# A minibinder against a bacterial DUF1330 domain-containing protein

The surface this binder covers on its target, a bacterial DUF1330 domain-containing protein, consists of an exposed helical stretch and the strands beside it. Glutamates and prolines line the helical part, while the strands offer aliphatic and aromatic side chains. The 89-residue minibinder lays its second and third helices across this patch.

Target sequence: MSGYIIYHYNIVDKERINELGPLSLPIVEKYKGELVVASPVTCLEGSPYTHMVVYKFASMEKAQAFYESAESRELSKLRNEVTEGFVVLVPEYGHDYV

Starting binder sequence: SLEAEEAFEELKKSEEYKRRFLIMAAFGEAYGVVEGKDEKAFRSFLRASAEGFKGYPVISRIAEALAEMPSVEEAIDLFLREVRELRSQ

Computed backbone of the complex, before any changes:
């Protein structure tokens, strides 16, 4: 079952934010993830944040392994310096819930 | 820059290179570095891209060549032109 890592945030450091994407892509590739969203957003309701990045992985396990990798933990230091927001792990819809 | 233009022509010979370049470009667009023509932000993006794409030397070479162009505005214009061309295929 596919899993998504979703980042939603405001940019705090406009100069250094530009390093995150390129530095994250080799890590995403190692876990066979796919970039499915990277964009400013139009807020329709409620969100105080302006940007979203979404990576899709073939499984929740791969998505979690990506996020918990040593490389991602190191990159998270930069992300935390240059953004304010959240990251979540989300399963793909398709389970039959009774 | 002649180096950047040569690397872009080489990029166009491979579907895998084109796809990976467009992924890099998506991040540049998402953060507004190319839209706002911010020199420091664009160069920072290019240097990070050269490092992140070391496994894809043609892309790394493009990023380095663009970062070395004296005119950031011309480098951004070249970047955007090539992105648009690739997306129209």
């Amino acid at each position: 079952m596919s899993g998504y890592i979703i980042y939603h945030y405001n940019i705090v450091d406009k100069e250094r934010i530009n390093e995150l994407g390129p530095l994250s892509l080799p890590i995403v590739e190692k876990y066979k993830g796919e970039l499915v969203v990277a964009s400013p957003v139009t807020c329709l309701e409620g969100s105080p944040y302006t940007h979203m990045v979404v990576y899709k992985f073939a499984s929740m396990e791969k998505a979690q392994a990506f996020y918990e990798s040593a490389e991602s933990r190191e990159l998270s230091k930069l992300r935390n310096e240059v953004t304010e927001g959240f990251v979540v792990l989300v399963p793909e819809y398709g389970h039959d819930y009774v | 820059s002649l180096e950047a233009e040569e690397a872009f022509e080489e990029l166009k010979k491979s579907e895998e290179y084109k796809r990976r370049f467009l992924i890099m470009a998506a991040f540049g667009e998402a953060y507004g570095v190319v839209e706002g023509k911010d020199e420091k932000a664009f160069r920072s993006f290019l240097r990070a891209s050269a490092e992140g794409f070391k496994g894809y030397p043609v892309i790394s070479r493009i990023a380095e060549a663009l970062a070395e162009m004296p005119s950031v505005e011309e480098a951004i214009d070249l970047f955007l032109r090539e992105v648009r061309e690739l997306r129209s295929q």

Every structure and every effect on binding here is computed, so each is a plausible estimate and none is a measurement. Each mutant is built on the current lead, which at first is the starting binder.

## Helix 2 and the adjoining face of helix 3

When I23K is introduced into the starting binder, predicted binding improves greatly. The isoleucine, on helix 2, rests against target L25, whereas lysine reaches both L25 and L35. Its long methylene chain probably spans the two leucines, and its charge may suit the nearby target E29. This mutant becomes the current lead.

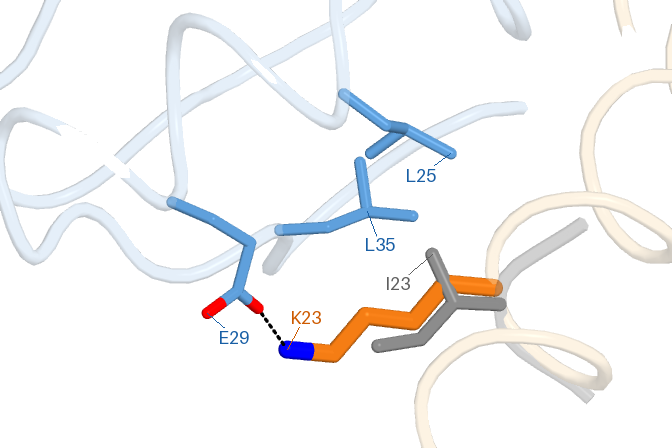
I23K beside target L25, E29 and L35, with the old side chain in gray, the new one in orange and target residues in blue. Here and below, any dashes link polar atoms that lie close in one sampled model; the text counts only contacts that most of the models share.

Binding after F27W+Y31N+S44D is predicted to be much weaker. Binder F27 lies between target G21 and L25 on the helix and L35, A38, V53 and Y55 on the strands. Here the tryptophan leaves the strands for target I17, L20 and G21. Binder N31 loses the tyrosine's contact with target H51, and D44 gives up the serine's hydrogen bond to target E15. The blame cannot be apportioned, and none of the three is kept.

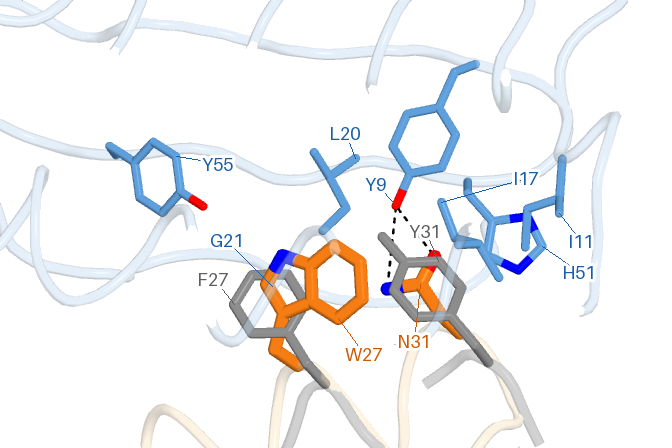
F27W and Y31N among target Y9, I11, I17, L20, G21, H51 and Y55.

When F27Y+A48N+G52A is modeled, the complex is destabilized. Binder Y27 hydrogen-bonds to target Y55 but lets go of A38. On helix 3, N48 loses the alanine's contact with target P22, while A52 settles against target P22 and L23. Polar groups may be costly in these snug positions.

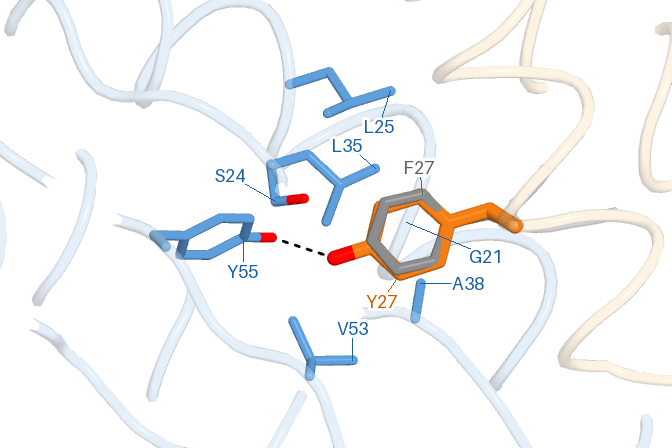
F27Y with target G21, L25, L35, A38, V53 and Y55.

What A41V+G52Q+A63L produces is much weaker predicted binding. Binder V41 gains a backbone hydrogen bond with target N18, and position 63 stays off the interface. Q52 lies against target P22 and P26, which glycine only grazed, while binder F53 loses target P22 and L25. The glutamine may be crowding out its aromatic neighbor.

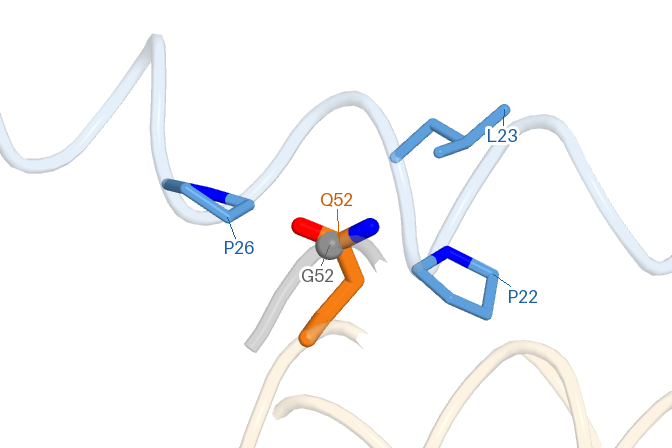
G52Q next to target P22, L23 and P26.

## Helix 2 over the target's leucines and strands

The predicted affinity conferred by K23V trails that of the current lead. Valine still touches target L25 and L35, so reaching both is evidently not enough. Binder E16 now sits close to target E29, which suggests that the lysine's charge helps offset an acidic neighborhood.

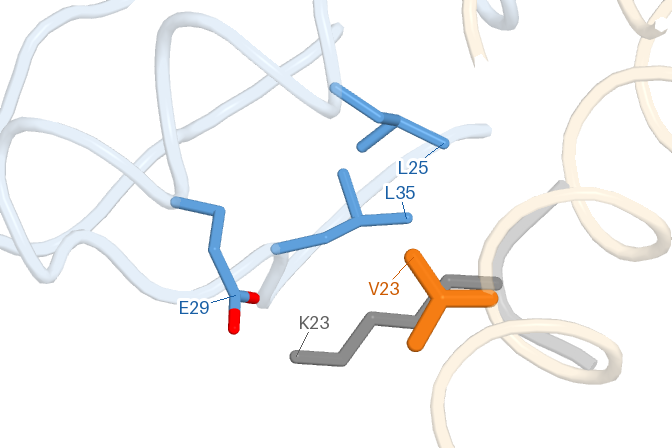
K23V with target L25, E29 and L35.

Consider R19M+K23R+F53V: relative to the current lead, computed affinity is lowered. Binder R23 keeps both leucine contacts and adds a salt bridge to target E29, while position 19 makes no lasting contact either way. Shortening binder F53 to valine, however, abandons target P22, L25 and P26, and binder Y31 slips from target Y9, I11 and H51. These losses probably outweigh the new ion pair.

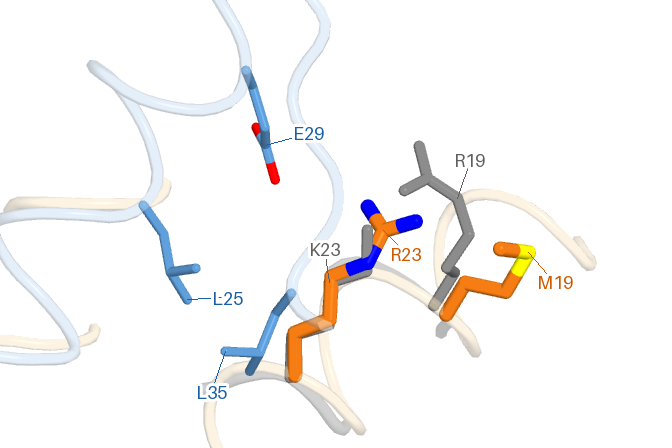
K23R and R19M near target L25, E29 and L35.

When Y31L is introduced into the current lead, predicted binding declines. The tyrosine hydrogen-bonds to target Y9 and nestles against I11, I17 and H51, whereas leucine reaches only target I17 and N18. The backbone hydrogen bond between binder A30 and target H51 also goes. This pocket seems to need the reach of a ring.

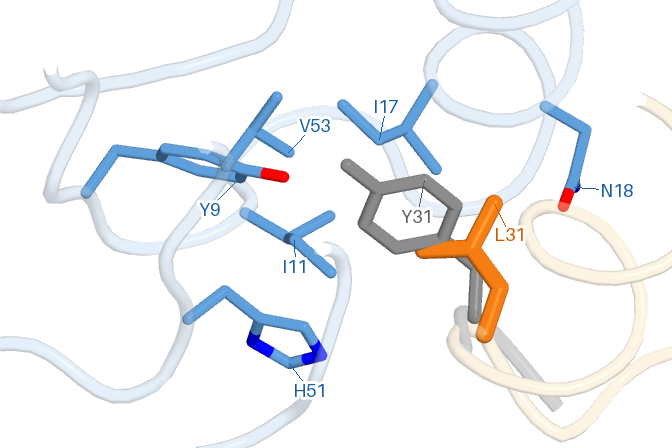
Y31L among target Y9, I11, I17, N18, H51 and V53.

Binding after F27W alone is predicted to be much stronger. With binder Y31 and S44 left in place, the indole keeps all the phenylalanine's partners on the target helix and strands, and presumably fills the space between them more completely. The earlier triple mutant was thus a poor guide to this substitution. The current lead now carries I23K+F27W.

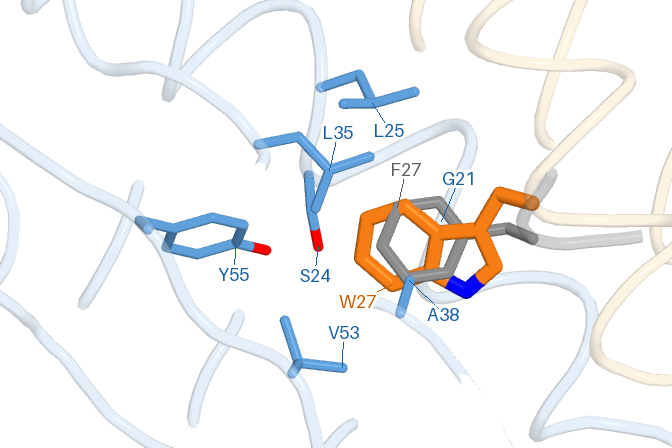
F27W with target G21, L25, L35, A38, V53 and Y55.

## Around the target's P22

When A41M+F45P+A48E is modeled, the complex is severely destabilized. In the current lead, binder A41 skims the target, F45 touches target P22, and A48 fits against target E19, P22 and L23. The mutant cannot be placed reliably, so I can only reason from chemistry: proline may distort helix 3, and glutamate may be repelled by target E19.

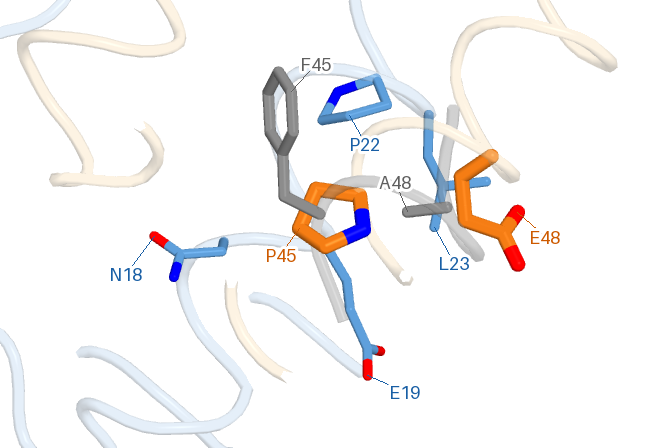
A48E and F45P with target N18, E19, P22 and L23.

W27Y+S49W+G52K produces far weaker predicted binding. It removes the indole and puts large side chains where binder S49 and G52 face target P22. Again the docking is too uncertain for contacts to explain the result, and the current lead stands.

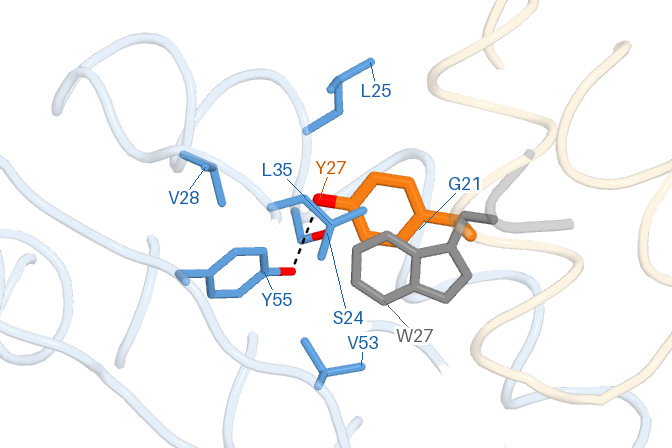
W27Y with target G21, L25, L35, V53 and Y55.

## The aromatic pair and the loop after helix 2

The affinity conferred by V33A is expected to roughly equal that of the current lead. This loop position touches target N18 as either valine or alanine, so the extra methyl groups appear dispensable. The mutant is not taken forward.

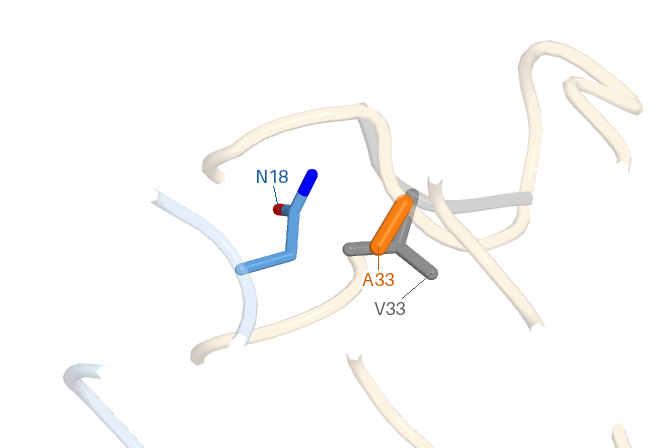
V33A beside target N18.

With M24Y+W27M+Y31Q, computed affinity is sharply lowered relative to the current lead. Binder Y24 loses the methionine's contact with target P22. M27 retains only target G21 and L25, and Q31 only target N18, so both former aromatic positions have lost their hold on the strands. Flexible chains are probably poor replacements for broad, rigid rings here.

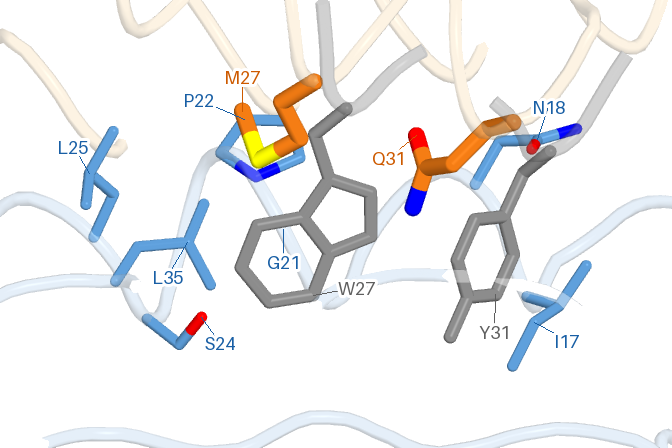
W27M and Y31Q with target I17, N18, G21, L25 and L35.

When W27F+Y31F+V33A is introduced, predicted binding improves. Binder F27 keeps the tryptophan's partners. F31 gives up the hydrogen bond to target Y9 and the contacts with A38 and S39, but still lies against Y9, I11, I17 and H51 and now reaches target V53. Both F31 and A33 form backbone hydrogen bonds with target N18, and binder A30 regains its bond to target H51.

Losing the hydroxyl may let the end of helix 2 seat more closely, although Y31F is never tried alone and the gain belongs to the combination. The current lead becomes I23K+Y31F+V33A, with position 27 back to phenylalanine.

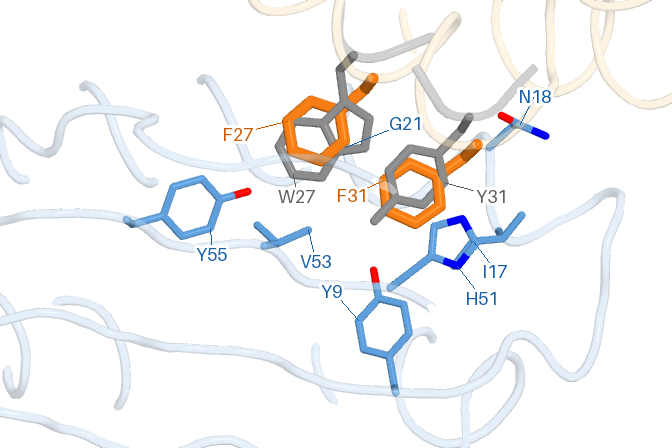
Y31F and W27F among target Y9, I17, N18, G21, H51, V53 and Y55.

## The pocket at target Y9 and the contacts along helix 3

Binding after F31I+R47L+A48S is predicted to be much weaker. These substitutions remove the ring from the pocket, take away binder R47's salt bridge to target E19, and put a hydroxyl near target P22. Any of them could matter, and the model gives no trustworthy arrangement from which to decide.

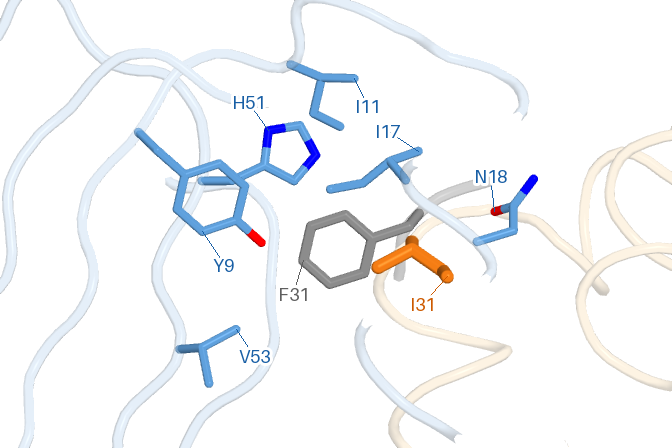
F31I with target Y9, I11, I17, N18, H51 and V53.

When F53I is modeled, the complex is strongly destabilized. Binder F53 covers target P22, L25 and P26, while isoleucine finds no stable partner, much like valine earlier. A shorter, β-branched side chain apparently cannot reach this patch. Farther away, binder F31 loses its backbone bond to target N18, and R47 its salt bridge to target E19.

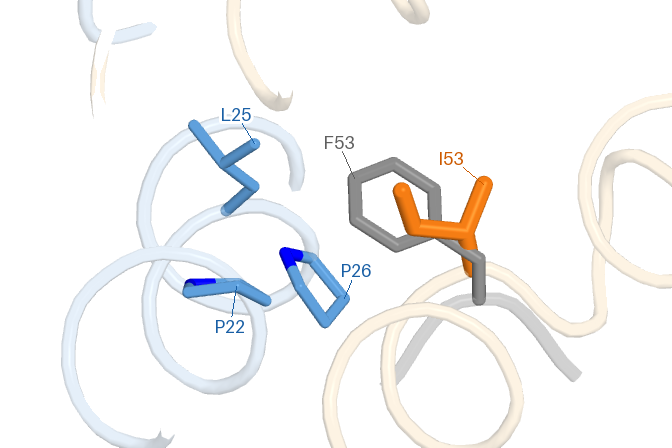
F53I next to target P22, L25 and P26.

What L2E+F31Y+E51K produces is much weaker computed binding. Binder position 2 stays clear of the target, and position 51 touches target L23 with either charge. Binder Y31 recovers the hydrogen bond to target Y9 but loses target V53 and the backbone bond to N18, and binder R47's salt bridge disappears. This fits a preference for phenylalanine, though the two charge changes could also contribute.

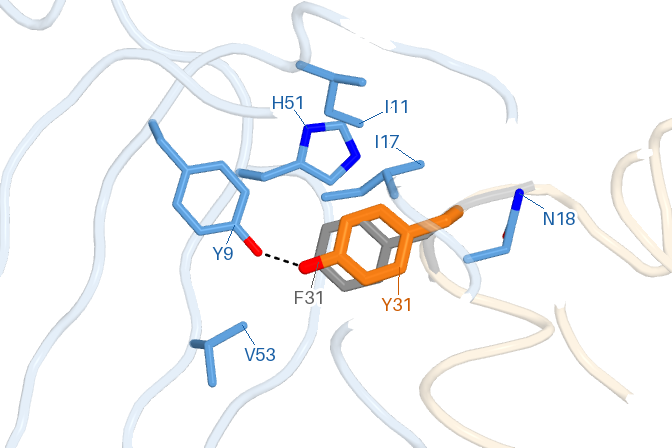
F31Y among target Y9, I11, I17, N18, H51 and V53.

The predicted affinity conferred by A48N falls far behind that of the current lead. Asparagine keeps the alanine's contacts with target E19 and P22 but loses L23, and the neighboring binder R47 parts from target E19. The helices probably approach too closely here to accommodate a larger, polar group.

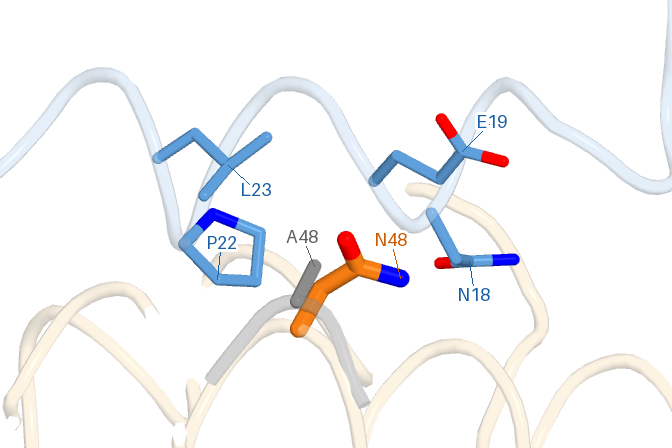
A48N with target N18, E19, P22 and L23.

Consider F31W: its modeled affinity is greatly lowered. The indole hydrogen-bonds to target Y9 and adds contacts with A38 and S39. Yet the backbone bonds to target N18 and H51 vanish, binder F27 loses target Y55, and binder R47 loses its salt bridge. The larger ring seems to gain its own contacts by levering its neighbors out of place.

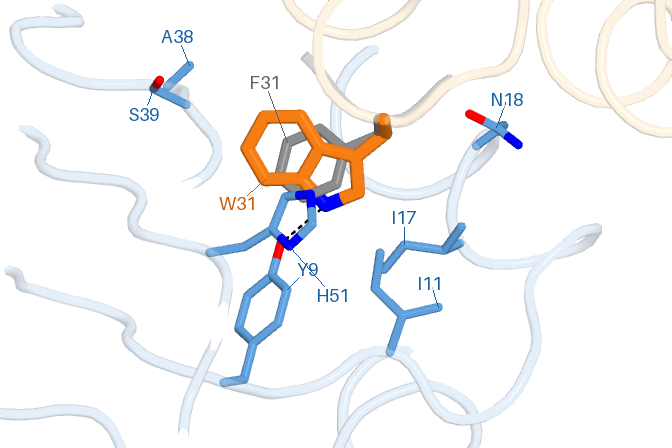
F31W with target Y9, I11, I17, N18, A38, S39 and H51.

When S49W is introduced, predicted binding holds about steady. Serine sits against target P22, whereas tryptophan only brushes it, perhaps by turning toward solvent. Binder M24 gains target P22 and L25 as binder F53 loses P22, changes that may cancel. The current lead is retained.

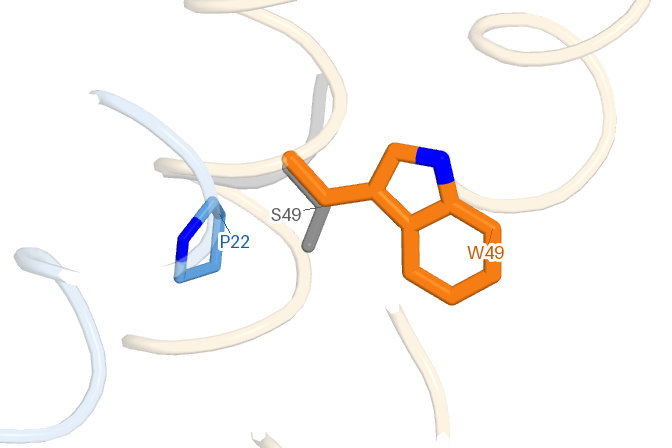
S49W beside target P22.

## The interface as a whole

The best design overall carries I23K+Y31F+V33A. It is predicted to bind far better than the starting binder, and its interface is modeled with confidence.

Final binder sequence: SLEAEEAFEELKKSEEYKRRFLKMAAFGEAFGAVEGKDEKAFRSFLRASAEGFKGYPVISRIAEALAEMPSVEEAIDLFLREVRELRSQ

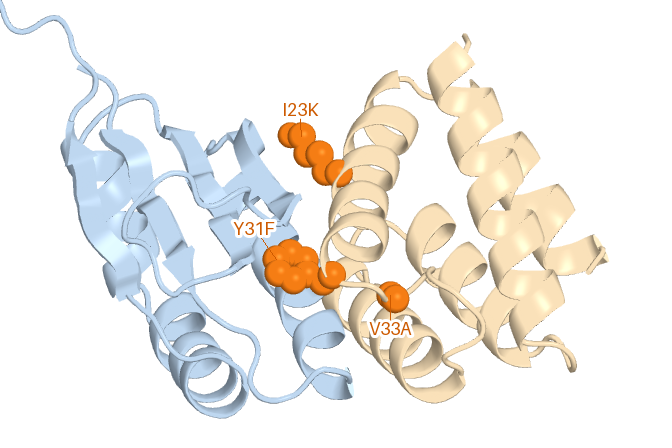
The final complex, with the target in pale blue, the binder in pale orange and side chains that differ from the start as orange spheres.

The predictions favor aromatic anchors at binder positions 27, 31 and 53. Position 27 bridges the target's helix and strands with phenylalanine or tryptophan, the latter doing much better in the direct comparison alongside Y31. Position 31 is phenylalanine in the best combination, filling the pocket at target Y9, I11, I17 and H51 while preserving backbone bonds to N18 and H51. Position 53 needs its ring to cover target P22, L25 and P26.

Around these anchors, the models prefer lysine at binder position 23, beside the target's leucines and E29, and a small alanine at position 48. The salt bridge from binder R47 to target E19 disappears in several poorer mutants, though it is never tested alone. Binder positions 33 and 49 tolerate the single substitutions tried.

The predictions argue against aliphatic or amide replacements for the rings, tryptophan at 31, valine at 23 and asparagine at 48. Less certainly, since these come only in combinations, they also disfavor proline within helix 3 and added bulk at 52.